The target is an ABM domain-containing protein from Mariluticola halotolerans.

Target sequence: MMSNLRAAVATLFFALPSTGFAQDGTILVIASHPVIDYEQWRTVYDGFADEQRAGGVLEEEVLRDIENPNMVYVLHRFTDVAAANAYFASPVLQAGMKDAGVAGPPTIAIVRSAD

Starting nanobody (VHH), numbered sequentially along the chain: QVQLVESGGGLVQAGDSLRLSCAASGRTLSDYAVGWFRQALGKEREFVAVINWIDDSTYYTDSVKGRFTISRDNAKNTVYLQMNSLKPEDTAVYYCARPMWRIVNIATDESLYYYWGQGTQVTVSS

All structures and binding outcomes here are computed predictions, not assay measurements.

## Round 1

The edits are W101Y+N105S, both in the binder's CDR3. W101 rests against target F88 and I108, while N105 contacts target I110 and hydrogen-bonds to its backbone.

The pair is predicted to be harmful, so the starting design remains the parent sequence. The variant cannot be placed reliably. Serine may be too short to reach the I110 backbone, but either edit could be responsible.

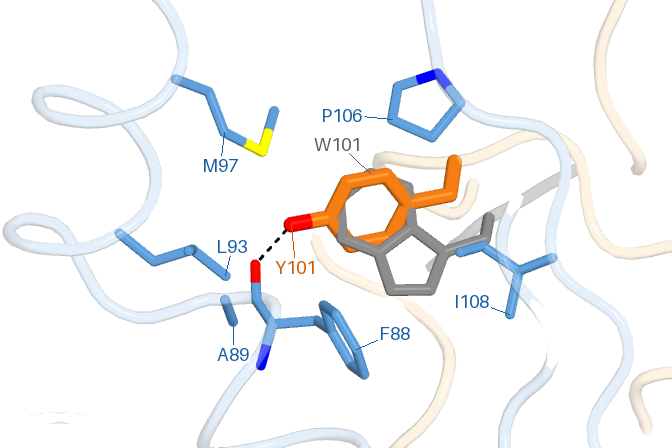
W101Y near target F88, M97, P106 and I108, with the old side chain gray, the new one orange and target residues blue. These views use one predicted model apiece and draw its polar contacts as dashes; the description keeps to bonds found in a majority of the models.

## Round 2

I103Y+V104S changes the middle of CDR3. I103 leans on target I108, and V104 makes a backbone-to-backbone hydrogen bond with I108 while contacting target A109.

Predicted binding is reduced, and the edits are dropped. No dependable pose emerges. Isoleucine and valine favor an extended backbone, so replacing them may loosen the pairing with the target's strand.

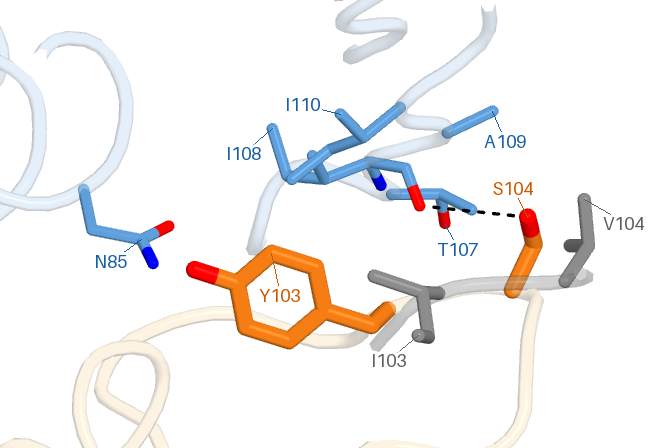
I103Y+V104S beside target T107, I108, A109 and I110.

## Round 3

Next comes W53Q+R102F. W53, in CDR2, has no consistent target contact. R102, in CDR3, lies against target P105, hydrogen-bonds to T107 and pairs backbones with I108.

This variant is a poorer predicted binder and is set aside. Its placement is uncertain. Phenylalanine lacks arginine's charge and side-chain hydrogen bonding, although W53Q could also matter by altering support for the loops.

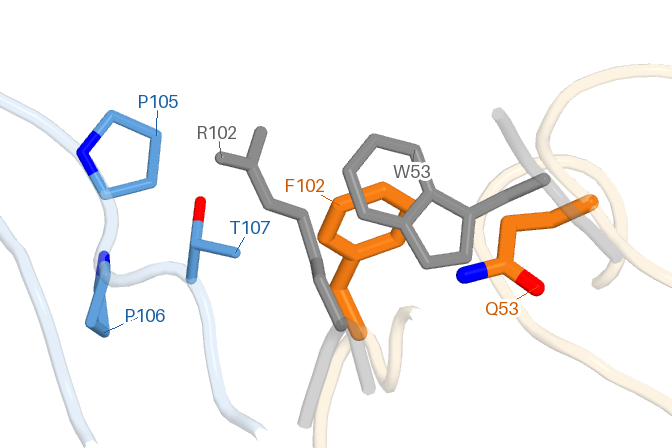
W53Q+R102F, with target P105, P106 and T107.

## Round 4

I103F+V104L revisits the binder residues that meet target I108 and A109.

The combination is predicted to be damaging and is not kept. Again the binding geometry is unresolved. Both replacements are hydrophobic, so together with round 2 this suggests that compact, β-branched shape matters at one or both positions.

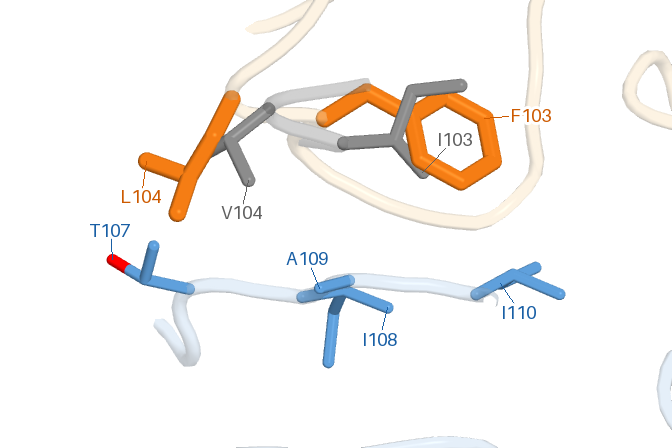
I103F+V104L along target T107 to I110.

## Round 5

The edits are W101Y+S111L, both in CDR3. W101 contacts target F88 and I108, and S111 only grazes target V81 and N85.

Predicted binding is greatly improved, and this becomes the parent sequence. The pose shifts. Y101 nestles among target F88, M97, P106 and I108 and hydrogen-bonds to the F88 backbone, while L111 rests against target N85. Binder M100 leaves target N85, F88 and A89 for Q94. Binder R102 gains a backbone pairing with target P106 and close contact with T107.

Tyrosine plausibly suits this site because its ring covers nonpolar surface while its hydroxyl can reach the backbone. However, W101Y was also in round 1, so its partner edit matters, and neither edit here can be credited alone.

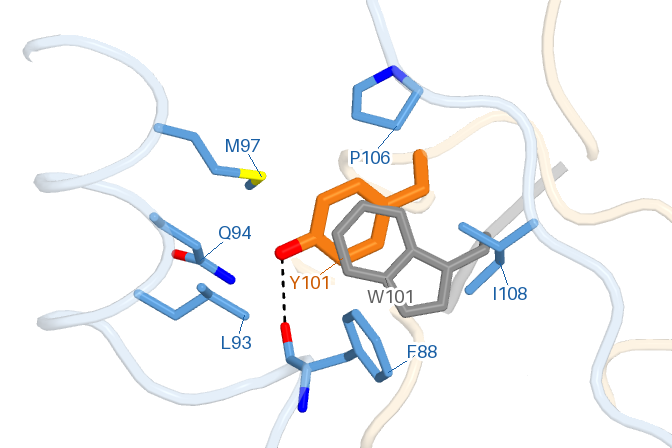
W101Y among target F88, Q94, M97, P106 and I108.

## Round 6

N105H is tried alone. Binder N105 contacts target A109 and I110 and hydrogen-bonds to the I110 backbone.

The edit is predicted to be very harmful and is discarded. No trustworthy complex is obtained. Asparagine's small amide probably fits the strand edge in a way that a bulkier imidazole ring cannot.

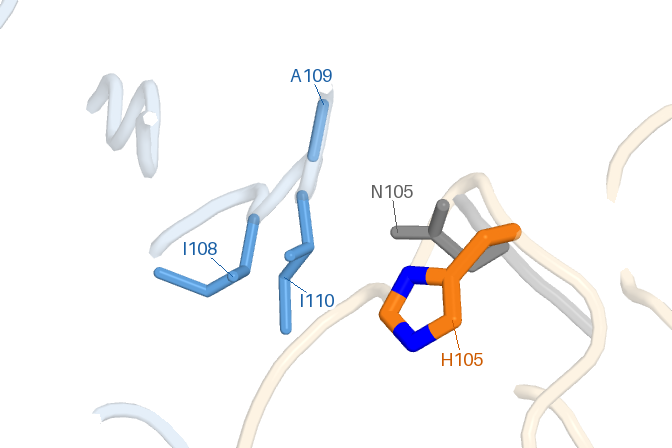
N105H next to target I108, A109 and I110.

## Round 7

M100Y replaces the CDR3 methionine that now lies against Q94 in a target helix.

The variant is a better predicted binder and takes over as the parent sequence. Y100 keeps the Q94 contact, while binder N105 loses its close packing with target I110. A ring may offer Q94 a broader, more rigid surface, but the contacts do not explain the gain.

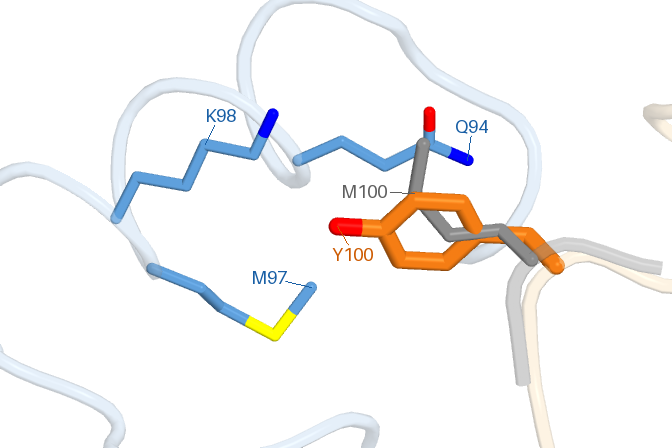
M100Y near target Q94, M97 and K98.

## Round 8

R102S+Y114E alters CDR3. R102 pairs backbones with target P106 and I108 and lies along T107, whereas Y114 just brushes target Q94.

Predicted binding is sharply reduced, so the parent sequence stands. The variant finds no convincing pose. Losing the long arginine at the center of the interface is a likely cause, though the new negative charge at 114 may contribute.

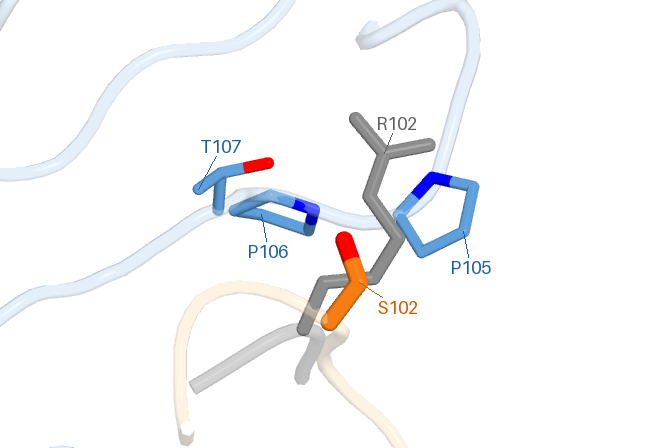
R102S overlaid on the earlier design's pose, with target P105, P106 and T107.

## Round 9

D109V+L111G changes the part of CDR3 facing a target helix. D109 contacts and hydrogen-bonds to target N85, and L111 now sits at the fringe of target A89.

The pair is predicted to be severely damaging and is dropped. V109 still touches N85 but makes no hydrogen bond, G111 remains marginal to A89, and binder N105 regains its packing with target I110. The lost bond, extra loop flexibility from glycine, or both could explain the decline.

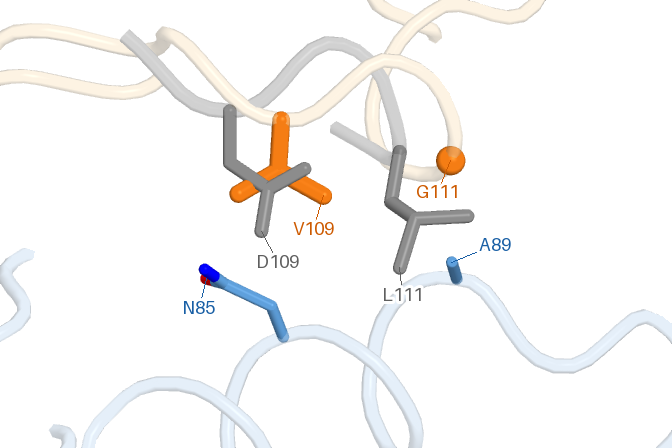
D109V+L111G facing target N85 and A89.

## Round 10

The edits are Y32F+Y114T. Y32, in CDR1, skims target P105, and Y114, in CDR3, skims target Q94.

The change is predicted to be advantageous, and both edits enter the parent sequence. F32 settles against P105, binder R102 gains a hydrogen bond to the P105 backbone, and T114 stays peripheral. Removing the hydroxyl may let the ring at 32 sit closer to the proline, but the edits are not tested separately.

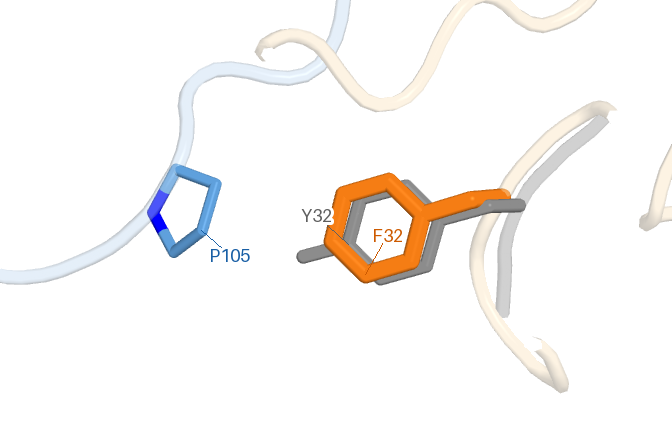
Y32F beside target P105.

## Round 11

F32S+N105D replaces the binder's ring against target P105 and its amide bonded to the target I110 backbone.

The result is a much poorer predicted binder and is not carried forward. Its pose is unreliable. Serine offers proline little surface, and aspartate, though shaped like asparagine, cannot donate a side-chain hydrogen bond. Either loss could account for the outcome.

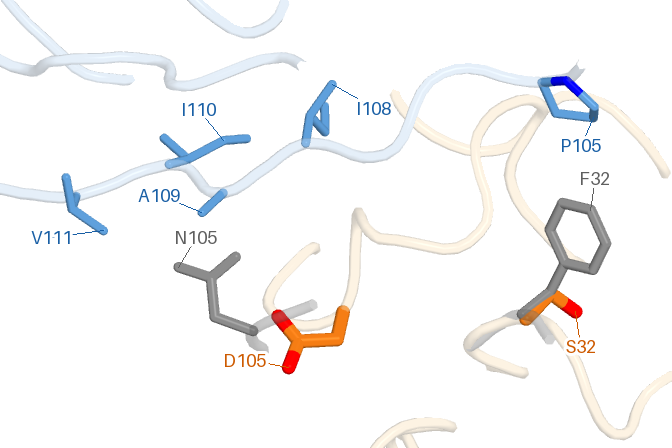
F32S+N105D overlaid on the earlier design's pose, with target P105 and I108 to V111.

## Round 12

R102L is tried alone. Binder R102 now lies along target P105 and T107, hydrogen-bonds to T107 and the P105 backbone, and pairs backbones with P106 and I108.

Predicted binding is greatly reduced, and arginine stays. The variant cannot be positioned with confidence. Leucine could in principle make the same backbone bonds, so the side chain's reach, polarity or charge appears to matter.

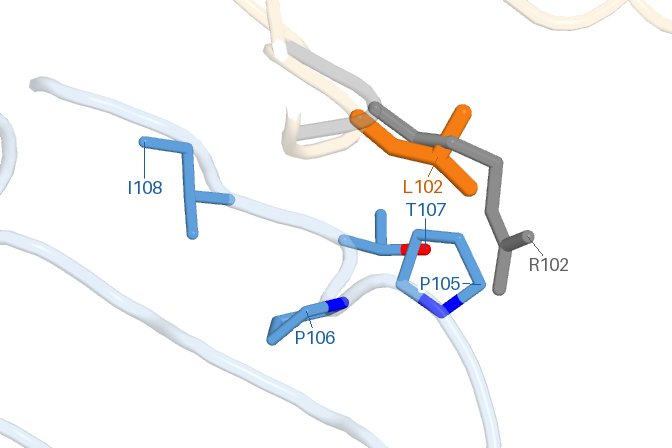
R102L overlaid on the earlier design's pose, with target P105 to I108.

## Round 13

Y101A+R102E changes neighboring binder residues. Y101 sits among target F88, M97, P106 and I108 and bonds to the F88 backbone, while R102 follows target P105 to I108.

The edits are predicted to be very harmful and are discarded. No clear binding mode remains. Alanine probably leaves the hydrophobic patch uncovered, and glutamate reverses the charge at 102, but their effects cannot be separated.

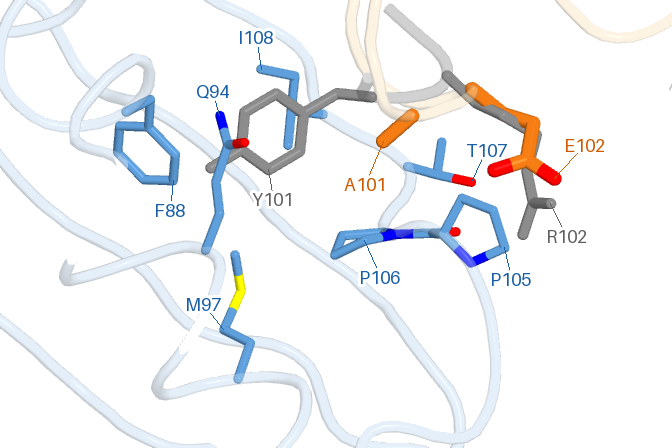
Y101A+R102E overlaid on the earlier design's pose, with target F88, Q94, M97 and P105 to I108.

## Round 14

R102K replaces the same binder arginine, with its contacts along target P105 to I108.

The edit is predicted to be tolerated, with essentially no change, and the parent sequence keeps arginine. K102 retains the backbone pairing with P106 and I108 and still lies along T107. It loses the P105 contacts and the T107 hydrogen bond, which therefore seem dispensable. A long, positively charged side chain may be what counts, although no acidic partner appears among the contacts.

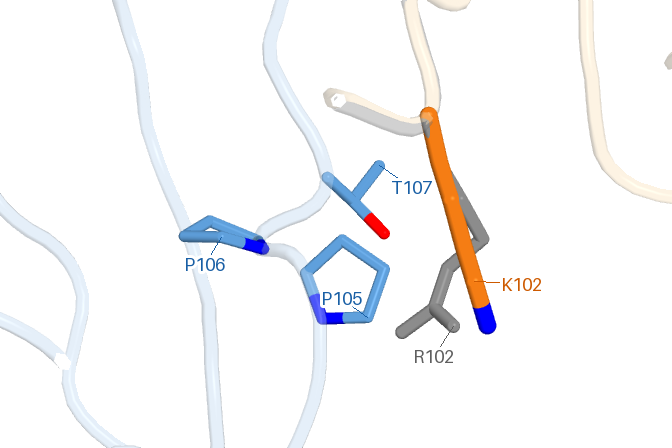
R102K alongside target P105, P106 and T107.

## Round 15

In R102M+V104W, the binder arginine along target P105 to I108 changes together with the valine that pairs with I108 and touches A109.

Predicted binding is strongly reduced, and the parent sequence is retained. The complex is too uncertain to inspect. Methionine is long but uncharged, and tryptophan may crowd the strand, so either could be at fault.

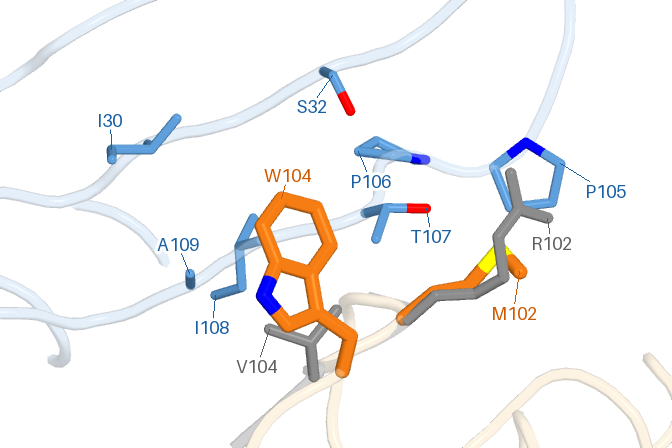
R102M+V104W, with target I30, S32 and P105 to A109.

## What the predictions favor

The best design comes from round 10 and carries Y32F+M100Y+W101Y+S111L+Y114T. It is a far better predicted binder than the start, with a confidently modelled interface.

Final sequence: QVQLVESGGGLVQAGDSLRLSCAASGRTLSDFAVGWFRQALGKEREFVAVINWIDDSTYYTDSVKGRFTISRDNAKNTVYLQMNSLKPEDTAVYYCARPYYRIVNIATDELLYTYWGQGTQVTVSS

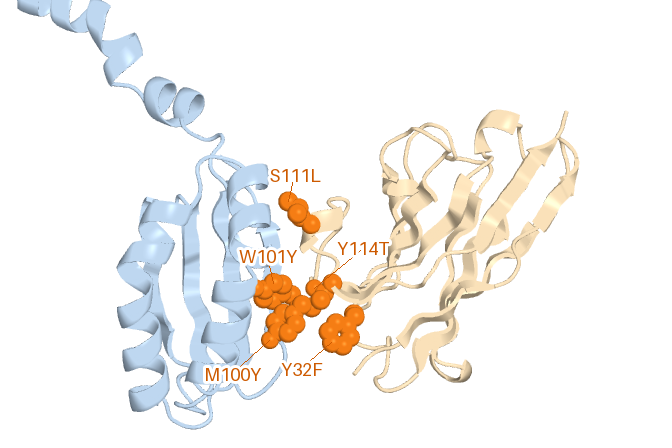
The final complex, with the target pale blue, the binder pale orange and side chains that differ from the start as orange spheres.

The predictions favor a CDR3 that pairs its backbone with the target's P106 to I110 stretch. Binder position 102 prefers a long, positive side chain, arginine or lysine. Compact, β-branched I103 and V104 follow it, and the small amide of N105 reaches the target I110 backbone.

Aromatic residues flank this segment. Binder Y101 covers target F88, M97, P106 and I108 and bonds to the F88 backbone, Y100 meets target Q94 and P106, and F32 rests on target P105. Target N85 takes a hydrogen bond from binder D109 and contact from L112. Binder L111 and T114 are peripheral, and their individual value is unresolved.

The clearest things to avoid are leucine at 102 and histidine at 105, each predicted to be very damaging alone. Paired edits also argue, less directly, against other uncharged or acidic residues at 102, bulkier residues at 103 and 104, serine at 104 or 105, aspartate at 105, removing the rings at 32 or 101, and replacing D109 and L111 with valine and glycine.